A helix carrying small, partly nonpolar side chains lies beside a strand in which charged residues mingle with hydrophobic ones. A binder at this site has to cover the nonpolar patches while finding partners for the charges and backbone groups that it shields from water. The target is an antibiotic biosynthesis monooxygenase from an uncultured delta proteobacterium, and the binder is a nanobody of 125 residues. All structures and binding effects here are computed predictions, so experiments might show otherwise.

Target sequence: MLAVSVLIEVYPEFIEQFMKAALRHANNTCAKEEGCLGFAVHRHENDPNRFFFYETYRSRKDFDDVHKVAPYLAEYNTLTAPWTKSKEILVWDGVSPDQKT

Starting nanobody: QVQLVESGGGSVQAGGSLRLSCAASGYTSSISTLGWFRQAPGKEREGVAALFRSVGSTYYADSVKGRFTVSLDNAKNTVYLQMNSLKPEDTALYYCAAEVERRRGYRSVIYEYYWGQGTQVTVSA

Predicted starting complex, target first:
Amino acid sequence: MLAVSVLIEVYPEFIEQFMKAALRHANNTCAKEEGCLGFAVHRHENDPNRFFFYETYRSRKDFDDVHKVAPYLAEYNTLTAPWTKSKEILVWDGVSPDQKT
Amino acid sequence: QVQLVESGGGSVQAGGSLRLSCAASGYTSSISTLGWFRQAPGKEREGVAALFRSVGSTYYADSVKGRFTVSLDNAKNTVYLQMNSLKPEDTALYYCAAEVERRRGYRSVIYEYYWGQGTQVTVSA
Repeated sequence: MLAVSVLIEVYPEFIEQFMKAALRHANNTCAKEEGCLGFAVHRHENDPNRFFFYETYRSRKDFDDVHKVAPYLAEYNTLTAPWTKSKEILVWDGVSPDQKT
Repeated sequence: QVQLVESGGGSVQAGGSLRLSCAASGYTSSISTLGWFRQAPGKEREGVAALFRSVGSTYYADSVKGRFTVSLDNAKNTVYLQMNSLKPEDTALYYCAAEVERRRGYRSVIYEYYWGQGTQVTVSA
């Protein structure tokens, strides 16, 4: 099991549009990808411009070969690019709980 | 650092064509995505076309599909937007943008965004 964390800062004037697009993207990803085990969208407790995505995938292959090449990811990335100040992605190996799905 | 310089904007009548160029300089090997965006007066900036280098795919907004083509000359680090069958609705300030990928620390990938100053495209009826 693979976890992916995405830290995103958006420009203040686009928070609402970004939130709507992010929620749609989260639902779309797990609806279309059998290997998407979860896609949770969080807002920072104090800074409304900052978001945290917690994504889980069945395997690295499901992330690299399915998710990263998906046309709807390209659409989402292009839509949100002018709203995005910065983005940081980290990839994590599942240790606990058990990696089985 | 990445610098982006657009050129090729101008005035044209409906049905005409223009080719926009965006020369990238600096740390260009780290560019993961190159794209074209536009902003018409009183409207939000919107994505027009993008080229995703890592997967070799392209994106086009529905309003420009079949009329616009994005391409890249790797030797010149220049991305182009060929705009055909132009409409008055295509009138906007067109921006080039680059998404730069940097690896930082263990398993950390940071994306930074760079924008050109924009080039005006005006399409008269």

Residues are numbered sequentially along each chain, not by an antibody scheme. Each candidate changes the template, meaning the best nanobody so far.

The first candidate carries Y59R, replacing a CDR2 tyrosine that rests on the target's Glu75 and Thr78. Modelled against the target, it loses affinity, and the template stays. No reliable pose emerges. Arginine might seem a natural partner for the glutamate, but the flat ring may suit this helix better than a flexible, charged chain.

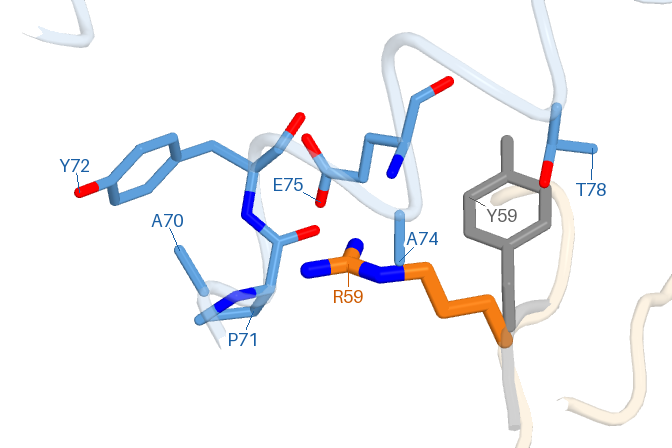
Y59R is laid onto the template's pose near target Ala74, Glu75 and Thr78, with the old side chain gray, the new one orange and target residues blue. These views use one predicted model apiece and draw its polar contacts as dashes; the text counts only contacts that most of the models share.

The next candidate combines V55R and Y59H in CDR2 with S108P and V109F in CDR3. Val55 touches target Val69, Tyr59 lies on the helix, Ser108 hydrogen-bonds to target Glu88 and touches Leu90, and Val109 pairs backbones with target Ile89. Predicted affinity falls sharply relative to the template. The binding geometry is uncertain and no single change can be blamed, though proline could distort the segment that pairs with the strand.

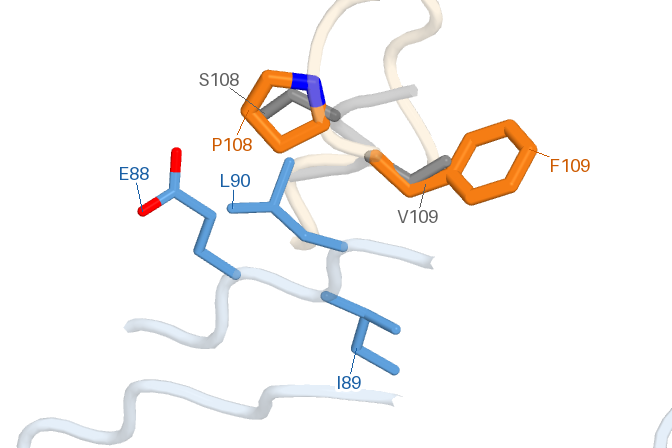
S108P and V109F are shown with target Glu88, Ile89 and Leu90.

F52Y, Y59N, E99L and Y111F also come together. In CDR2, Phe52 covers target Ala74, on the same helix as Tyr59. In CDR3, Glu99 forms a salt bridge with target Lys87, while Tyr111 bonds to that lysine's backbone and lies against it and Ile89. Binding is predicted to be impaired, and without a dependable pose the cause remains open.

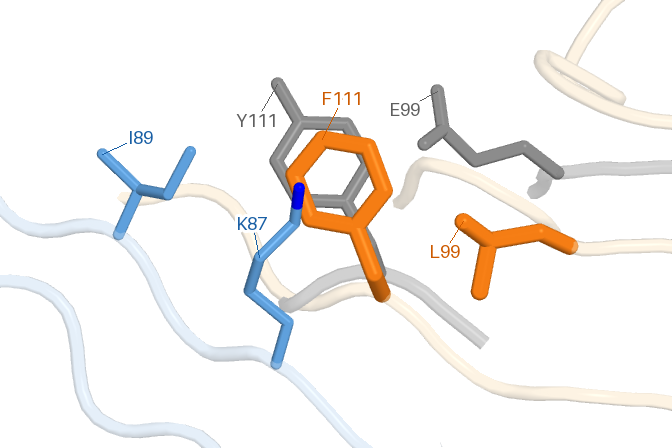
Y111F and E99L appear beside target Lys87 and Ile89.

R104G removes a CDR3 side chain that forms a salt bridge with target Glu88. Computed affinity stands far above that of the template, and this candidate takes its place. Gly104 only grazes the glutamate, but the binder's Ser108 now presses against it, and Tyr113 gains contact with target Ala81. Glycine probably lets the loop settle more comfortably, which can outweigh a salt bridge.

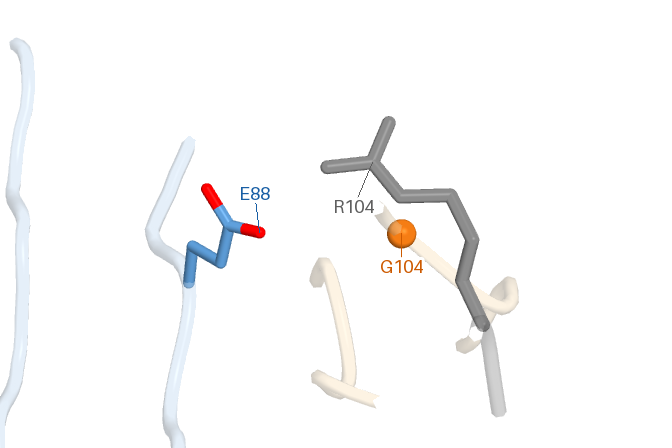
R104G is shown with target Glu88.

R107G alters another CDR3 arginine, which bonds to the backbone of target Val91 in the starting design but now merely brushes Leu90. The predicted effect on binding is an improvement, so the template now carries both glycines. Gly107 has the same faint contact. The contacts do not explain the gain, though added backbone freedom might.

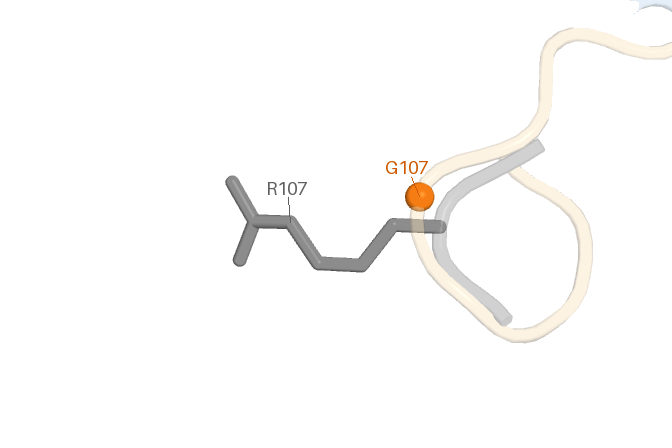
R107G is shown with no target residue close enough to draw.

Y59R, E99Q, G107L and V109R form the next candidate. Tyr59 now spans target Ala74, Glu75 and Thr78, and Val109 holds its backbone bond, while Glu99 and Gly107 only skim target Lys87 and Leu90, respectively. Modelling gives a large loss in affinity and no trustworthy pose. Y59R is already unfavorable alone in the starting design and may contribute here.

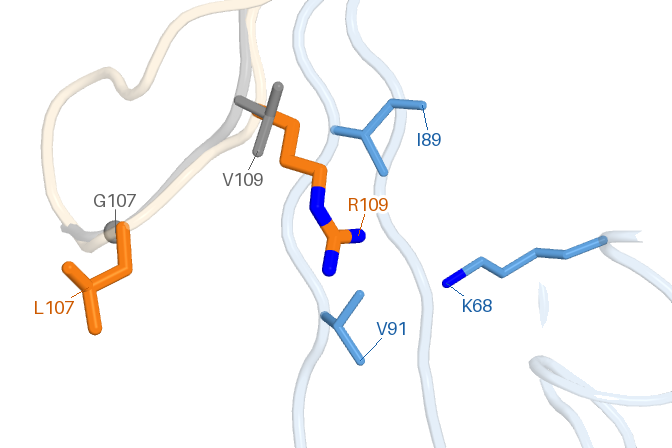
V109R and G107L appear with target Lys68, Ile89 and Val91.

E112H replaces a CDR3 glutamate at the fringe of target Lys85 and Ser86. Expected affinity stays about level, and the template is kept. Histidine touches the same residues just as lightly. The binder's Glu99 regains its salt bridge to target Lys87, apparently with little net benefit.

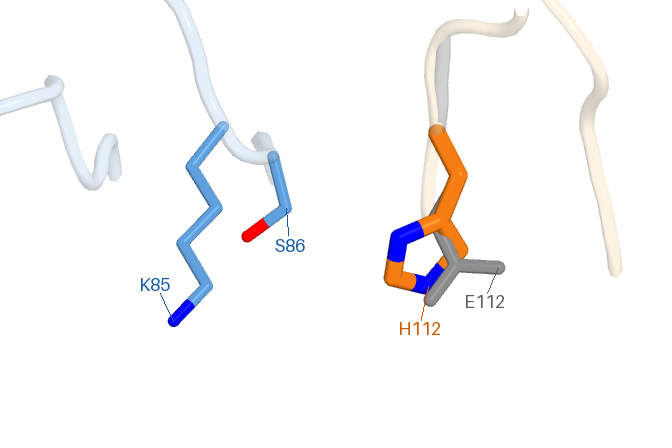
E112H is shown beside target Lys85 and Ser86.

Y106F takes the hydroxyl off a CDR3 ring that scarcely reaches target Leu90. Predicted binding is essentially unchanged, and the change is not adopted. Phe106 remains peripheral, suggesting that the hydroxyl matters little. Elsewhere, Glu99 bridges to target Lys87, while framework Glu44 loses its hydrogen bond to target Gln17.

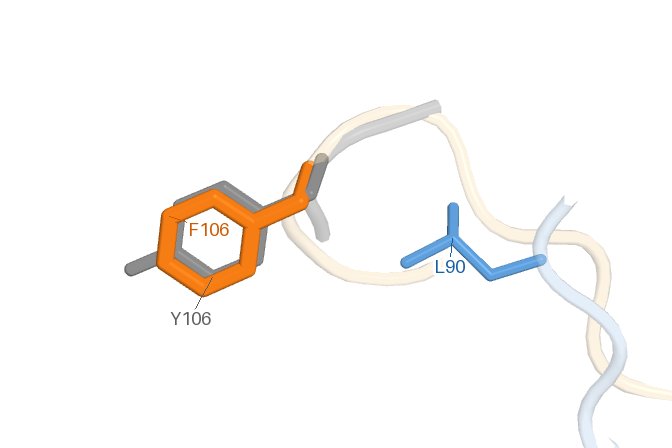
Y106F is shown with target Leu90.

V109I enlarges the residue whose backbone pairs with target Ile89. Computed affinity stands about level with that of the template, which retains valine. The hydrogen bond persists, plausibly because it belongs to the main chain and both beta-branched residues favor an extended conformation.

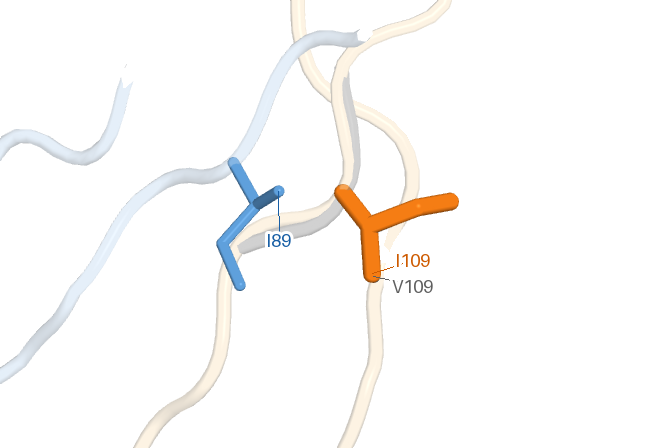
V109I appears next to target Ile89.

G107K puts a long, positive side chain where glycine lightly touches target Leu90. The modelled effect on binding is a reduction, so glycine stays. Lysine adds no contact, and like the original arginine it may restrict the loop while offering nothing in return.

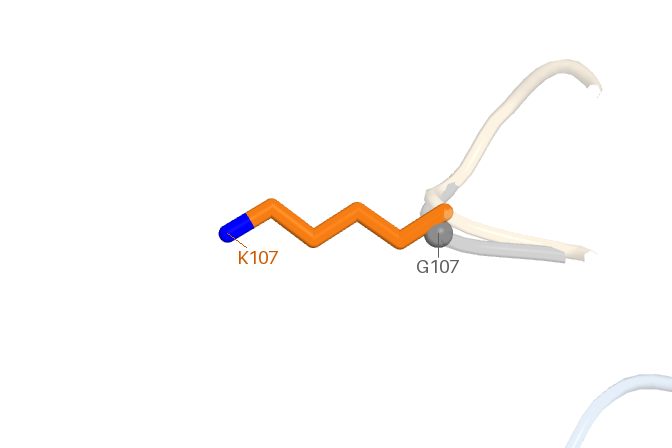
G107K is shown with no target residue within drawing range.

Another candidate joins V55E with I110H, Y111I and Y113S in CDR3. On the target, the old residues cover Val69, Glu88, the Lys87 and Ile89 pair, and the Ala81 and Thr84 pair, respectively. The prediction is a large loss in affinity, with no well-defined complex. Altering so many packing side chains probably costs surface fit, but their shares cannot be separated.

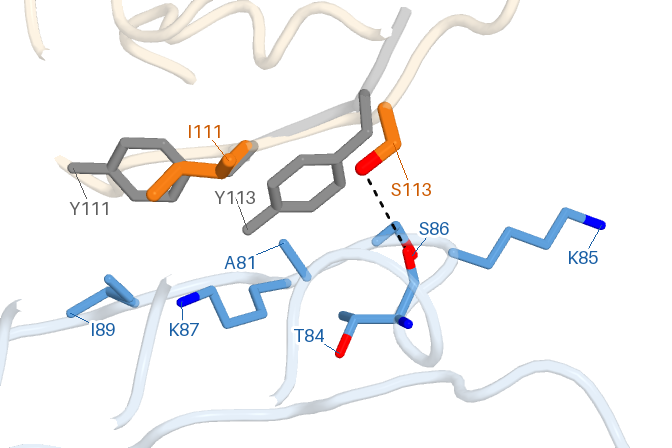
Y113S and Y111I are shown with target Ala81, Thr84, Lys87 and Ile89.

Y59R, V109T, Y111I and Y113K replace three contacting tyrosines and the valine paired with target Ile89. Predicted affinity falls far below the template's. The backbone bonds at 109 and 111 survive, Lys113 bonds to the backbones of target Ala81 and Lys85, and framework Trp115 bonds to target Tyr11. However, Arg59 hardly reaches target Thr78, Ile111 lacks the contact with target Ile89, and the binder's Phe37 and Phe52 lose packing against the helix. Extra hydrogen bonds seem unable to repay the lost aromatic coverage.

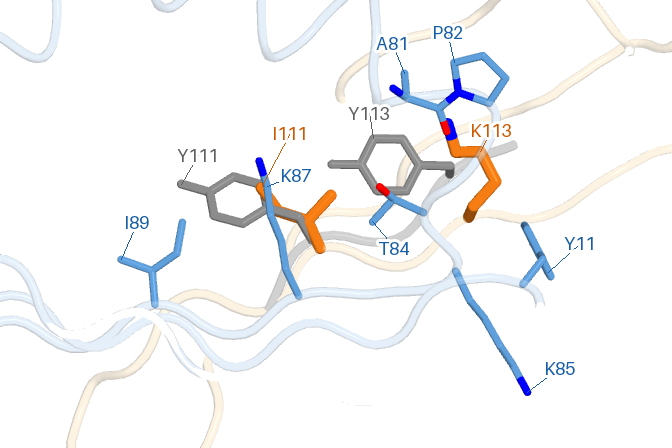
Y113K and Y111I appear with target Tyr11, Ala81, Lys85, Lys87 and Ile89.

V55M lengthens the CDR2 side chain resting on target Val69. Binding is predicted to be severely impaired, and valine remains. Methionine still touches Val69, while the binder's Glu44 loses its bond to target Gln17. That bond also disappears harmlessly with Y106F, so the contacts do not account for the drop. A compact side chain may simply fit better.

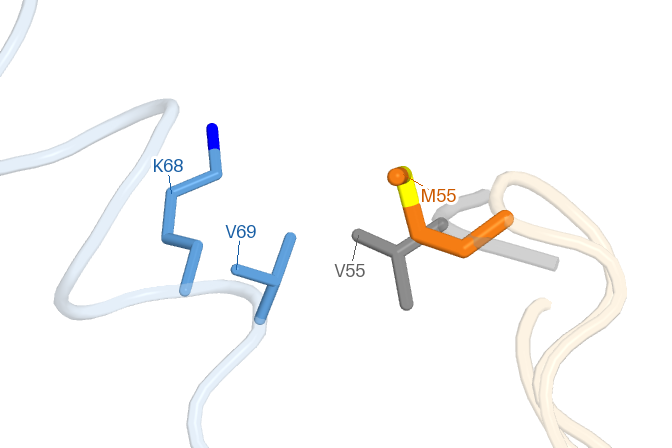
V55M is shown beside target Lys68 and Val69.

T33A in CDR1 is next combined with E101S, Y106F and E112H in CDR3. Thr33 and Glu101 make no consistent target contact, and Tyr106 and Glu112 only brush the strand. Predicted affinity stands above the template's, and all four changes are carried forward. Ala33 and Ser101 still lack a steady partner and Phe106 stays marginal, but His112 now rests on target Ser86. Phe52 gains target Asn77 and Glu99 bridges to target Lys87, while Phe37 gives up target Ala81. Since Y106F and E112H are each neutral alone, the gain may come from the other changes or from the combination.

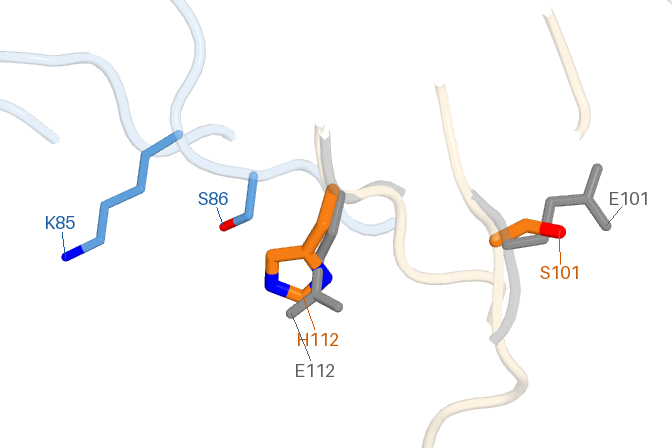
E112H and E101S are shown with target Lys85 and Ser86.

Y111R exchanges the ring lying across target Lys87 and Ile89 for a positive side chain. The computed effect on binding is a reduction, so tyrosine is retained. Arginine keeps the packing and the backbone bond, but its charge sits close to Lys87, whose salt bridge with the binder's Glu99 disappears. Repulsion is the likely cause.

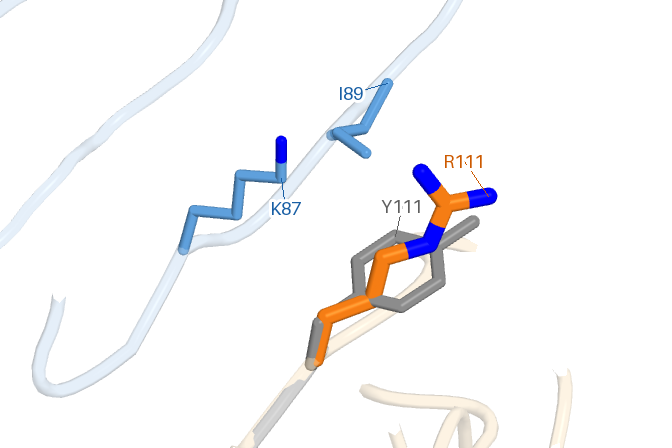
Y111R appears with target Lys87 and Ile89.

G107I places a branched hydrophobic residue where glycine skims target Leu90. Modelled against the target, it loses affinity and is set aside. Isoleucine finds no lasting contact. With charged and nonpolar residues both trailing glycine, the preference probably concerns loop shape more than charge.

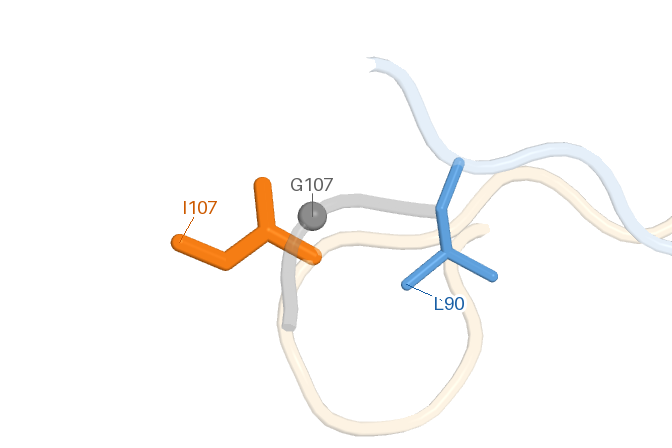
G107I is shown with target Leu90.

Y59N, E99Y, V109K and I110Y alter, in order, the ring on the target's helix and the partners of its Lys87, Ile89 and Glu88. Expected affinity falls steeply, and the template stands. No pose is reliable enough to show why, though the tyrosine at 59 and the acidic half of the salt bridge are both gone.

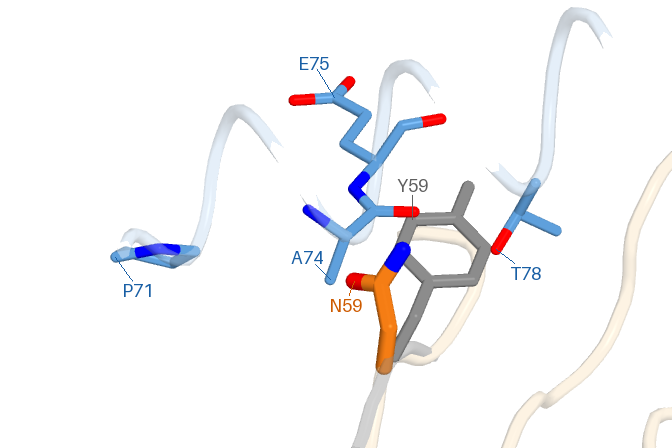
Y59N is laid onto the template's pose near target Pro71, Ala74, Glu75 and Thr78.

The best design overall carries T33A, E101S, R104G, Y106F, R107G and E112H. It is predicted to bind far better than the starting nanobody, and its interface is modelled with confidence.

Final nanobody: QVQLVESGGGSVQAGGSLRLSCAASGYTSSISALGWFRQAPGKEREGVAALFRSVGSTYYADSVKGRFTVSLDNAKNTVYLQMNSLKPEDTALYYCAAEVSRRGGFGSVIYHYYWGQGTQVTVSA

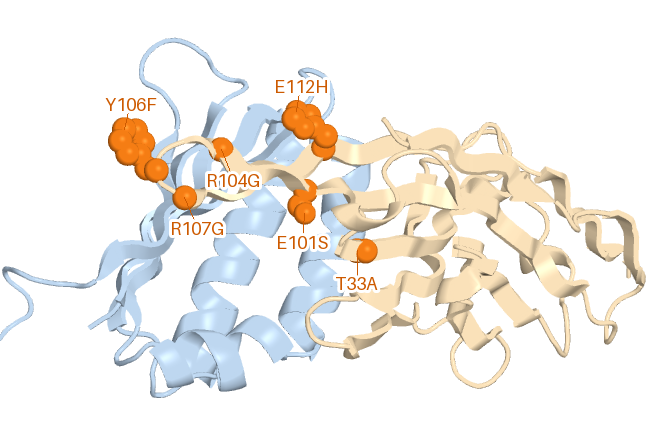
The whole final complex shows the target in pale blue and the binder in pale orange, with side chains that differ from the start as orange spheres.

The predictions favor a binder that covers the target's helical surface with aromatic rings: Phe37 on Thr78 and Pro82, Phe52 on Ala74 and Asn77, Tyr59 on Ala74, Glu75 and Thr78, Tyr113 on Ala81 and nearby Thr84, and Trp115 on Pro82. A compact valine at binder position 55 meets target Lys68 and Val69.

Along the strand, they favor backbone pairing through binder positions 109 and 111, with valine or isoleucine at the first and tyrosine at the second. Ser108 and Ile110 engage target Glu88, His112 rests on target Ser86, and acidic Glu99 answers target Lys87. The clearest predicted gains come from glycine at 104 and 107, where loop freedom seems more valuable than a side chain. The changes to avoid are arginine at 59 or 111, methionine at 55, a bulky residue at 107, and replacing several of the main contact residues at once.